# Fitting an antibody to acetolactate synthase

A loop tyrosine stands out on this site of acetolactate synthase from Pasteurellaceae, where both chains of our starting antibody meet it. The helices nearby present lysine and arginine side chains.

The target, possibly one domain of the enzyme: MKNYQISISAQWRPETLERILRVVRHRGFVAVDLQSRLENQQVKMELTVQSERALSLLTNQLTKLYGVTDVSVISDEN

The starting antibody Fv: VH: QVQLVQSGAEVKKPGASVKVSCKAFGYNFTEFFMHWVRQAPGQGLEWVGWIDPDDGYTNYAQKFQGRVTMTRDTSISTAYMELSRLRSDDTAVYYCARLPNVRNPNDIWGQGTMVTVSS VL: DIQMTQSPSSVSASVGDRVTIACRASESVGKFLNWYQQRPGKAPQLLIYAANKLASGVPSRFSGSGSGTDFTLTINSLQPEDFATYYCQQGSFDIITFGGGTKLEIK

Backbone model:
């Protein structure tokens, strides 16, 4: 089980956090820490996620979502 | 020379299934979602769902959940949409499309596949 | 679920006219609203993205404006090829919604 810290910038909608967290869960990752800020119609999220799966399975799909503007890996923690 | 080429028109009876294909040319097939959008005669555009060709993960509009199956074959850059238990109001042109997102603001549409459901 | 409402549903106009088409979202969509043109018998084609940015190859007589819930597509000096149906579209991360369409007919 590895911890990953990722940063996501996304379009603001009332459902932004829910939709992104749904994707995290469906890709087999557990969100264990979440910090989010709304700034100028953008949501900036910092997530710590846990999984046995490769992080690219999550990050590659997140970047394809319509309202996601950036996904980056902050740290690769165990 | 980027394009999407769909299979030909289909005529089906109620209760049957149809499978439409969509072959991608000129771009990295796994880098983008493939969307399916339908349009009944004289009506507007209706989103059916998308497939992530990278691993085959799908997301369907609620209306189609349980009747639609989207698949792909990455070796031939082809996406498929199968709609089951057809009824007359499924008569429509079915498009595959690579729709824009904020990182890639370009669209590509297939030519459309007419599916006619009649007795 | 976000509804996209277009008005008018149809409009008649002449070559050279200026036409404005409205799109309203039931909730804020920020600037992530697209416009598509669909000519008779053809697939839709992206016209405007991010509310006000022209897609590649789109003539400057097209413009988009708006943010949040209210958006407008404007066509200045209509040309014969502009008689088509126009759709607005928003994307929630994993869900897409189209407006009902506005048919632009020759007077």
């Amino acid at each position: 089980m590895k911890n990953y810290q990722i940063s996501i910038s996304a379009q603001w909608r009332p459902e932004t956090l829910e939709r992104i967290l749904r994707v995290v869960r469906h890709r087999g990752f557990v969100a264990v820490d979440l910090q989010s800020r709304l700034e100028n119609q953008q949501v900036k999220m910092e997530l710590t996620v846990q999984s046995e799966r490769a992080l690219s399975l999550l990050t590659n799909q997140l970047t394809k979502l319509y309202g996601v503007t950036d996904v980056s890996v902050i740290s690769d923690e165990n | 020379q980027v394009q999407l080429v769909q299979s030909g028109a289909e005529v089906k009876k109620p209760g049957a299934s149809v499978k439409v294909s969509c072959k991608a040319f000129g771009y990295n097939f796994t880098e983008f979602f493939m969307h399916w959008v339908r349009q009944a005669p004289g009506q507007g555009l209706e989103w059916v769902g998308w497939i992530d060709p990278d691993d085959g993960y799908t997301n369907y509009a609620q209306k189609f959940q349980g009747r639609v199956t989207m698949t792909r074959d990455t070796s031939i850059s082809t996406a498929y949409m199968e709609l089951s238990r057809l009824r007359s109001d499924d008569t429509a042109v079915y498009y595959c499309a690579r729709l824009p997102n904020v990182r890639n603001p370009n669209d590509i549409w297939g030519q459309g596949t007419m599916v006619t459901v009649s007795s | 679920d976000i509804q996209m409402t277009q008005s008018p549903s149809s409009v008649s106009a002449s070559v050279g006219d200026r036409v404005t088409i409205a799109c309203r979202a039931s909730e804020s969509v920020g600037k992530f609203l697209n416009w598509y043109q669909q000519r008779p018998g053809k697939a839709p084609q992206l016209l405007i993205y991010a509310a006000n940015k022209l897609a590649s190859g789109v003539p400057s007589r097209f413009s988009g404006s708006g943010s949040g819930t209210d958006f407008t597509l404007t066509i200045n000096s209509l040309q014969p090829e502009d008689f088509a149906t126009y759709y607005c579209q928003q994307g929630s991360f994993d869900i897409i919604t189209f407006g009902g369409g506005t048919k632009l007919e020759i007077k």

Every structure and outcome here is computed rather than measured. Antibody residues are marked VH or VL and numbered sequentially along each chain; unmarked residues belong to the target.

At the start, VH Phe33 rests against Gln61, Lys64 and Leu65, while VH Asp52 and VH Asp55 form salt bridges with Lys64 and Arg27, respectively. VH Asn101 and VL Phe32 touch that tyrosine, Tyr66. Each mutant is built on the best design so far and compared with it.

## VH Asn101→Gln

Q: What does a longer amide do in CDR-H3?

A: Predicted affinity stays about the same with VH Asn101→Gln. The side chain leaves Tyr66 to lie against Lys64 and hydrogen-bond to the backbone of Thr63 and Lys64, apparently an even trade. The starting design stays.

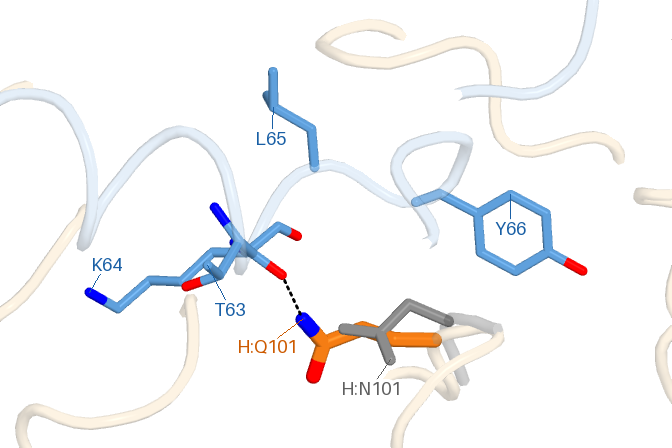
VH Asn101→Gln beside Thr63, Lys64, Leu65 and Tyr66, with the old side chain gray, the new one orange and target residues blue. Throughout, dashed lines are the polar contacts of just the one model drawn; the text follows the consensus of the predictions, so the two can differ.

## VH Pro100→Ile/Asn101→Leu

Q: How do two branched hydrophobic residues fare in this loop?

A: VH Pro100→Ile/Asn101→Leu is predicted to bind better and becomes the best design so far. Isoleucine settles against Tyr66, which proline only grazes, while leucine contacts Lys64 instead of Tyr66. Replacing proline may also free the backbone, but this mutant alone cannot divide the credit.

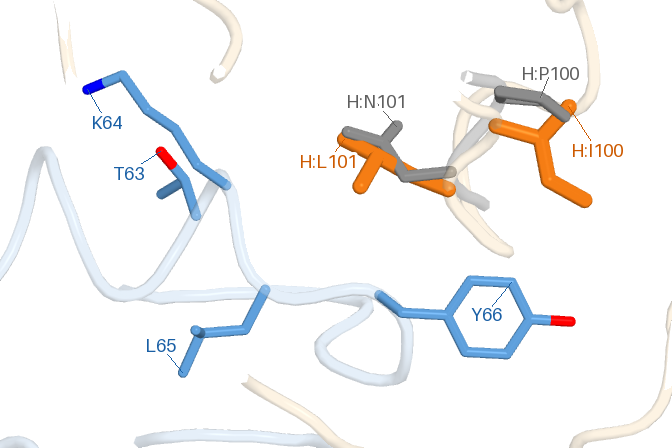
VH Pro100→Ile/Asn101→Leu with Thr63, Lys64, Leu65 and Tyr66.

## VH Leu101→Tyr

Q: What happens with an aromatic ring here?

A: VH Leu101→Tyr is predicted to bind far worse. Like leucine, tyrosine lies against Lys64, but neighboring VH Val102 loses its Gln11 contact and its backbone hydrogen bond with Tyr66. The bulky ring may displace the loop.

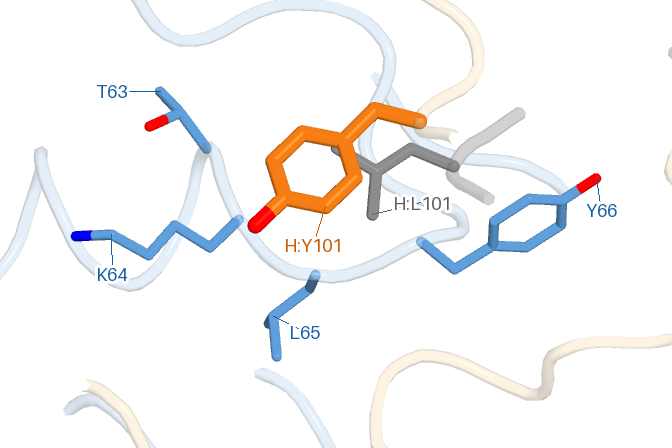
VH Leu101→Tyr beside the target stretch from Thr63 to Tyr66.

## VH Leu101→Lys

Q: And with a positive charge?

A: Predicted affinity decreases with VH Leu101→Lys. The lysine keeps the Lys64 contact, reaches Tyr66 and hydrogen-bonds to the Thr63 backbone, while VH Arg103 loses its own bond there. Placing a like charge beside Lys64 may outweigh the gains.

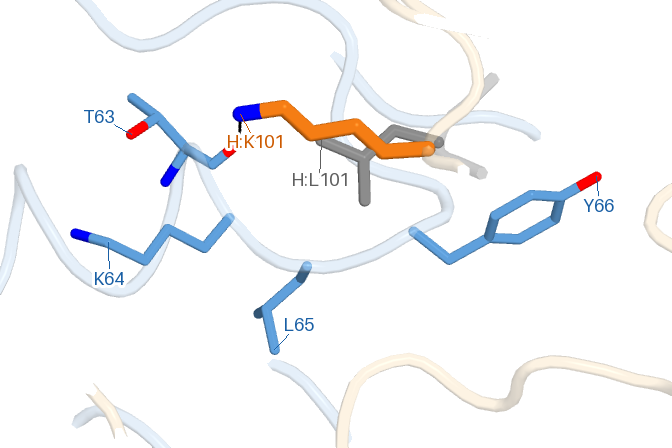
VH Leu101→Lys with Thr63, Lys64, Leu65 and Tyr66.

## VH Phe33→Asp/Asp55→Gly

Q: What if CDR-H1 gains an acid and CDR-H2 gives one up?

A: The calculation strongly disfavors VH Phe33→Asp/Asp55→Gly. Beforehand, the phenylalanine covers Gln61, Lys64 and Leu65, and the aspartate pairs with Arg27. The mutant cannot be placed reliably on the target, so its contacts are unknown, and either substitution could be responsible.

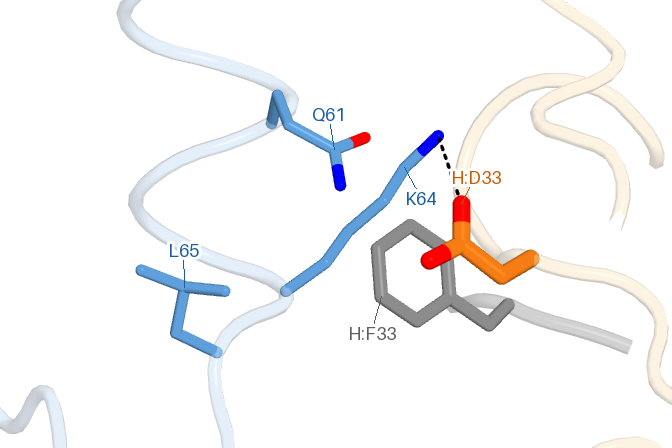
VH Phe33→Asp with Gln61, Lys64 and Leu65.

## VH Phe33→Leu

Q: How does leucine compare with the CDR-H1 ring?

A: VH Phe33→Leu is predicted to impair binding. Leucine still touches Lys64 but no longer reaches Gln61 or Leu65. Being hydrophobic seems insufficient here, where a broad, flat ring spans more of the target.

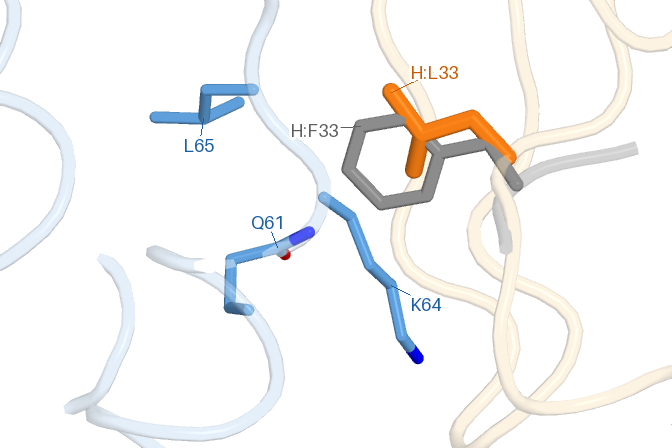
VH Phe33→Leu beside Gln61, Lys64 and Leu65.

## VH Phe33→Tyr/Leu101→Ile

Q: What about a hydroxyl on that ring, with different branching in CDR-H3?

A: VH Phe33→Tyr/Leu101→Ile is predicted to bind worse. Tyrosine gives up Leu65 and hydrogen-bonds to Gln61, but VH Asp52 loses its bond to that residue, so the hydroxyl may merely replace an existing partner. Isoleucine touches Tyr66 as well as Lys64. Neither substitution is tested alone.

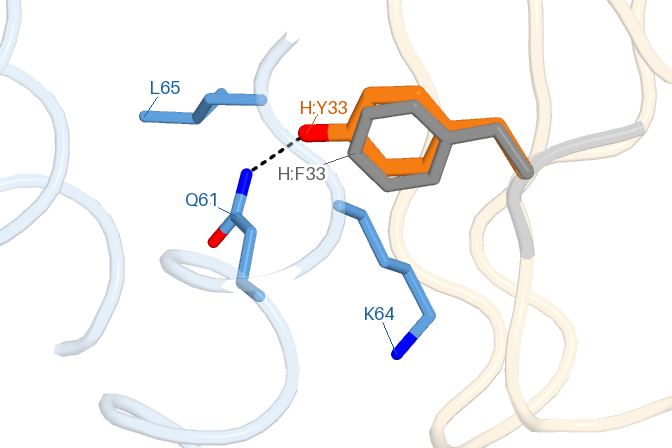
VH Phe33→Tyr with Gln61, Lys64 and Leu65.

## VH Thr30→Trp/Glu31→Tyr

Q: What do large aromatics do at the edge of the interface?

A: Predicted affinity decreases sharply with VH Thr30→Trp/Glu31→Tyr. Tryptophan keeps threonine's backbone hydrogen bond to Lys64, and tyrosine, like glutamate, only brushes that lysine. VH Asp55 loses contact with Leu57, but such small differences do not explain so large an effect.

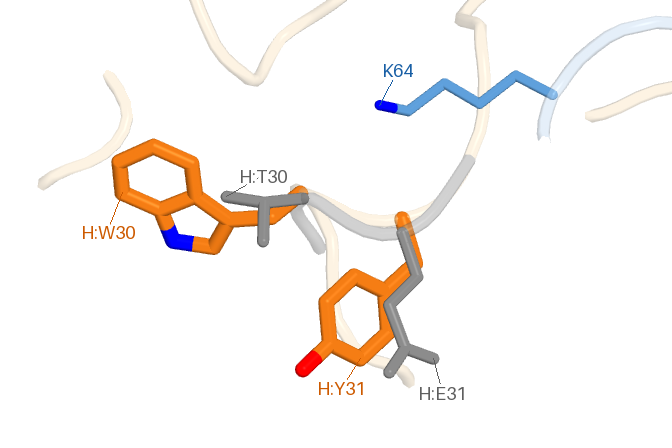
VH Thr30→Trp/Glu31→Tyr near Lys64.

## VH Val102→Gly

Q: How does CDR-H3 respond to a glycine?

A: VH Val102→Gly is predicted to destabilize the complex greatly. Valine contacts Gln11 and Tyr66 and shares a backbone hydrogen bond with the latter, whereas glycine just skims Thr69. VH Ile100 and VH Leu101 lose their packing too, suggesting that a more flexible loop holds its neighbors less firmly.

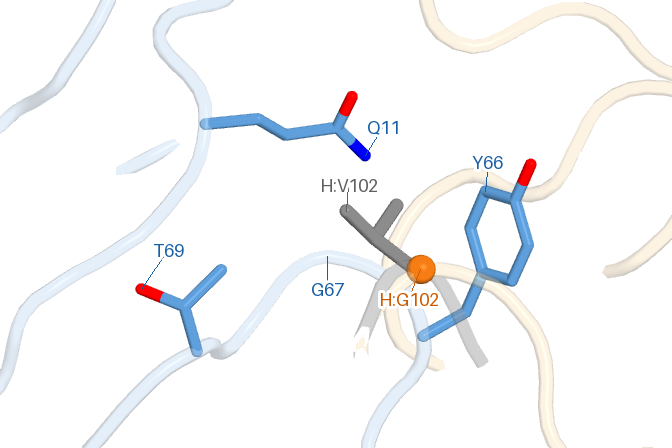
VH Val102→Gly with Gln11, Tyr66, Gly67 and Thr69.

## VH Glu31→Asp/Leu101→Thr

Q: What comes of a shorter acid and a small polar residue?

A: VH Glu31→Asp/Leu101→Thr is predicted to bind about as well as the best design so far, which stays in place. The acid remains at the fringe of Lys64, and threonine contacts Tyr66 in place of Lys64. Leucine does not appear essential at this position.

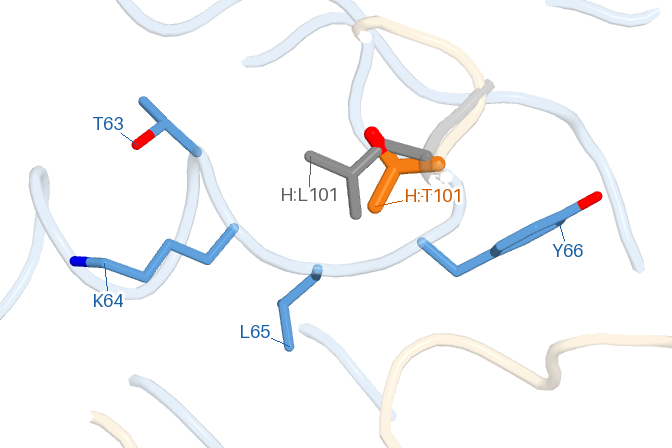
VH Leu101→Thr beside the target stretch from Thr63 to Tyr66.

## VH Asp55→Ile/Val102→Tyr

Q: How does a hydrophobic residue in CDR-H2 combine with a ring in CDR-H3?

A: VH Asp55→Ile/Val102→Tyr is predicted to impair binding severely. Isoleucine cannot reproduce the salt bridge to Arg27, and tyrosine may not fit valine's place against Gln11 and Tyr66. Both explanations are tentative, since the modelling finds no dependable arrangement for this complex.

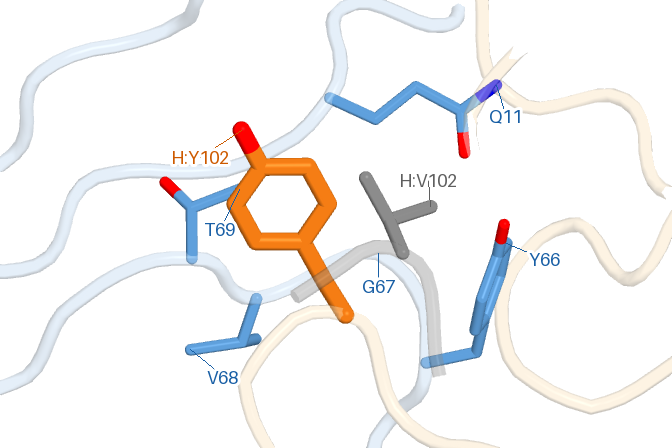
VH Val102→Tyr with Gln11, Tyr66, Gly67, Val68 and Thr69.

## VH Asp54→Thr/Arg103→Leu

Q: What if two charged residues become neutral?

A: The calculation disfavors VH Asp54→Thr/Arg103→Leu. Threonine hydrogen-bonds to Lys64 rather than Asn60. Leucine retains arginine's contact with Thr69 but loses both the packing against Thr63 and the hydrogen bond to its backbone. That loss could matter, though the two effects cannot be separated.

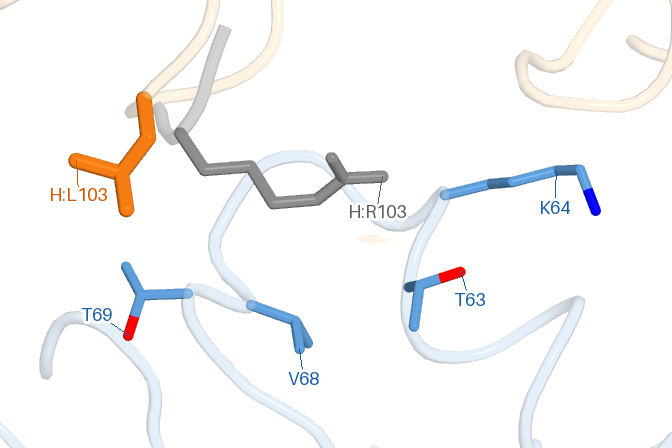
VH Arg103→Leu with Thr63, Lys64, Val68 and Thr69.

## VH Leu101→Asn

Q: How does the original asparagine behave next to VH Ile100?

A: Predicted affinity increases with VH Leu101→Asn, making this the best design so far. Asparagine touches Lys64 as leucine does, but the antibody shifts on the target. VH Asp52 and VH Asp54 gain salt bridges to Arg27, while VH Phe33 leaves Gln61 and VH Asp54 releases Asn60. The benefit may come from this new charge pairing, away from the substitution itself.

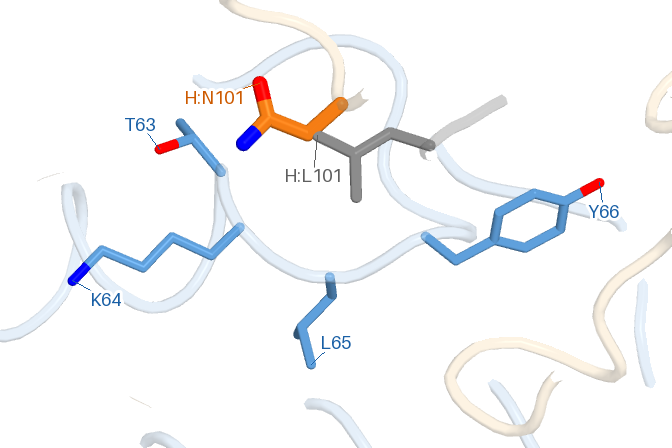
VH Leu101→Asn with Thr63, Lys64, Leu65 and Tyr66.

## VH Asn101→Asp

Q: What happens when that amide becomes an acid?

A: VH Asn101→Asp is predicted to bind much worse. Despite its opposite charge, aspartate forms no salt bridge with Lys64 and nearly loses touch with it. VH Asp55 also loses hydrogen bonds to His26 and Gln61, as does VH Arg103 to Asn60. An unpaired charge may be costly here.

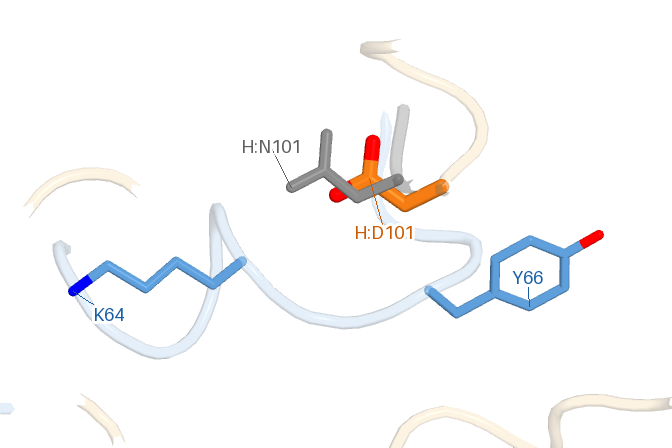
VH Asn101→Asp near Lys64 and Tyr66, with the previous antibody overlaid on the new pose.

## VL Ser28→Tyr/Phe32→Ile

Q: What if CDR-L1 gains one ring and gives up another?

A: VL Ser28→Tyr/Phe32→Ile is predicted to destabilize the complex. Where serine hardly reaches Arg13, tyrosine lies against Trp12 and Pro14. Isoleucine keeps Gln11 and Tyr66 and adds Arg13, but loses Gly67, Thr69 and a backbone hydrogen bond to Tyr66. The antibody also shifts, parting VH Asp52 and VH Asp54 from Arg27, which may outweigh the added packing.

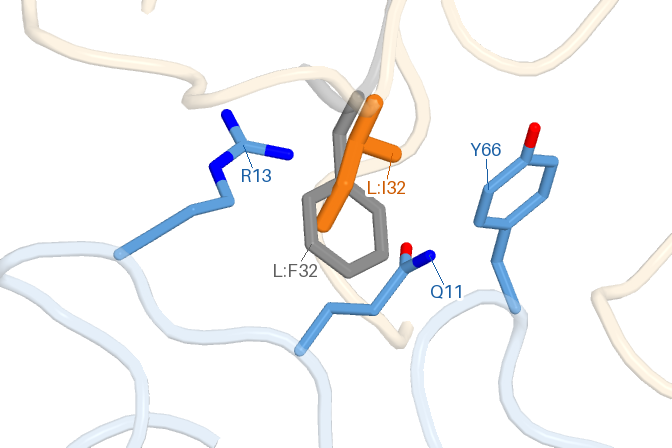
VL Phe32→Ile with Gln11, Arg13 and Tyr66, the previous antibody overlaid on the new pose.

## VH Phe33→Ile/VL Ile95→Glu

Q: How does isoleucine in CDR-H1 fare alongside an acid in CDR-L3?

A: VH Phe33→Ile/VL Ile95→Glu is strongly disfavored by the calculation. The new isoleucine keeps Lys64 but loses Leu65, echoing leucine at this position. Glutamate finds no lasting partner, although the residue it replaces grazes Arg19. VH Asp52 also loses its Arg27 salt bridge. Either substitution may contribute.

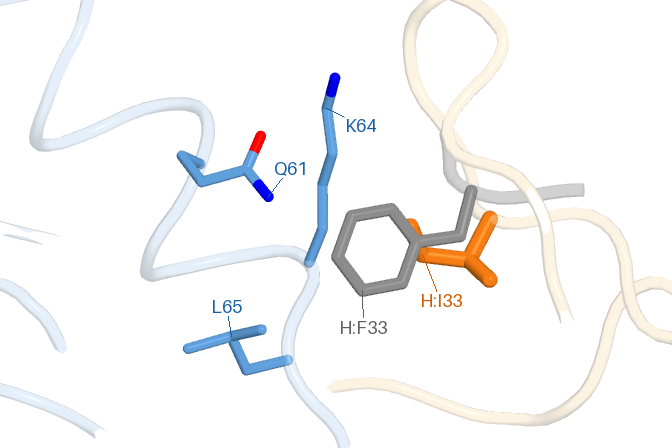
VH Phe33→Ile beside Gln61, Lys64 and Leu65.

## VH Asp55→Ser/VL Phe32→Ile

Q: What does serine in CDR-H2 do together with isoleucine in CDR-L1?

A: Predicted affinity decreases steeply with VH Asp55→Ser/VL Phe32→Ile. Aspartate forms a salt bridge with Arg27 and hydrogen-bonds to His26 and Gln61, whereas serine offers only hydrogen bonding to Arg27. Isoleucine again lacks the Gly67 and Thr69 contacts. A thinner polar network and reduced packing could both play a part.

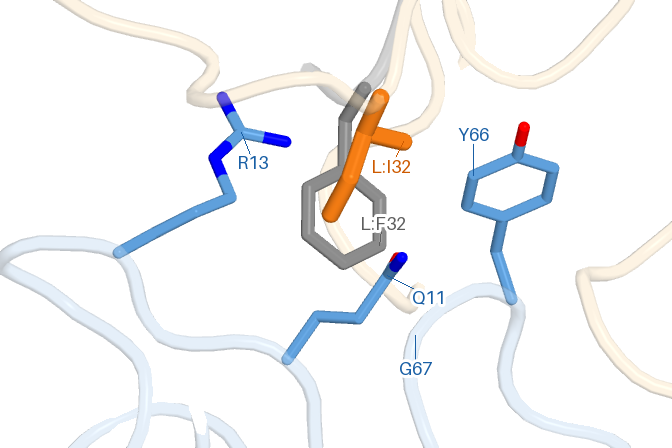
VL Phe32→Ile with Gln11, Arg13, Tyr66 and Gly67, the previous antibody overlaid on the new pose.

## The final design: VH Pro100→Ile

The best design overall: VH: QVQLVQSGAEVKKPGASVKVSCKAFGYNFTEFFMHWVRQAPGQGLEWVGWIDPDDGYTNYAQKFQGRVTMTRDTSISTAYMELSRLRSDDTAVYYCARLINVRNPNDIWGQGTMVTVSS VL: DIQMTQSPSSVSASVGDRVTIACRASESVGKFLNWYQQRPGKAPQLLIYAANKLASGVPSRFSGSGSGTDFTLTINSLQPEDFATYYCQQGSFDIITFGGGTKLEIK

With VH Asn101 restored, VH Pro100→Ile is the only difference from the start, yet this design is predicted to bind far better. The modelled interface is moderately confident, and the isoleucine is not among its clear contacts. It may therefore act indirectly, by changing the shape of CDR-H3.

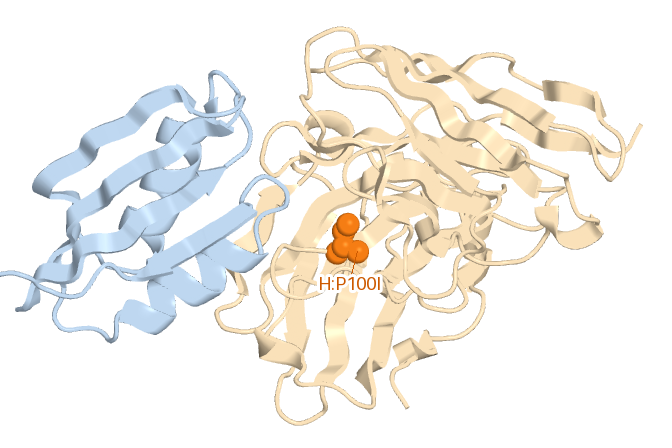
The final complex, with the target pale blue, the antibody pale orange and VH Pro100→Ile as orange spheres.

## What this target wants

In CDR-H3, the predictions favor isoleucine over proline at VH position 100 and a modest, uncharged residue at VH position 101, ideally asparagine. They disfavor tyrosine, lysine and aspartate there, as well as glycine in place of VH Val102.

They also favor VH Phe33 against Lys64 and Leu65, and an acidic CDR-H2, with VH Asp52, VH Asp54 and VH Asp55 facing Arg27. Support for keeping those last two acids, VH Arg103 at Thr63 and the VL Phe32 ring at Tyr66 comes from paired substitutions. VL Phe93 packs broadly and VL Asp94 pairs with Arg19, but neither is varied.

Overall, the calculations favor flat rings over the stretch from Lys64 to Thr69 and acids that reach a basic partner. They argue against trimming those rings, or adding bulk or charge where it finds nothing to engage.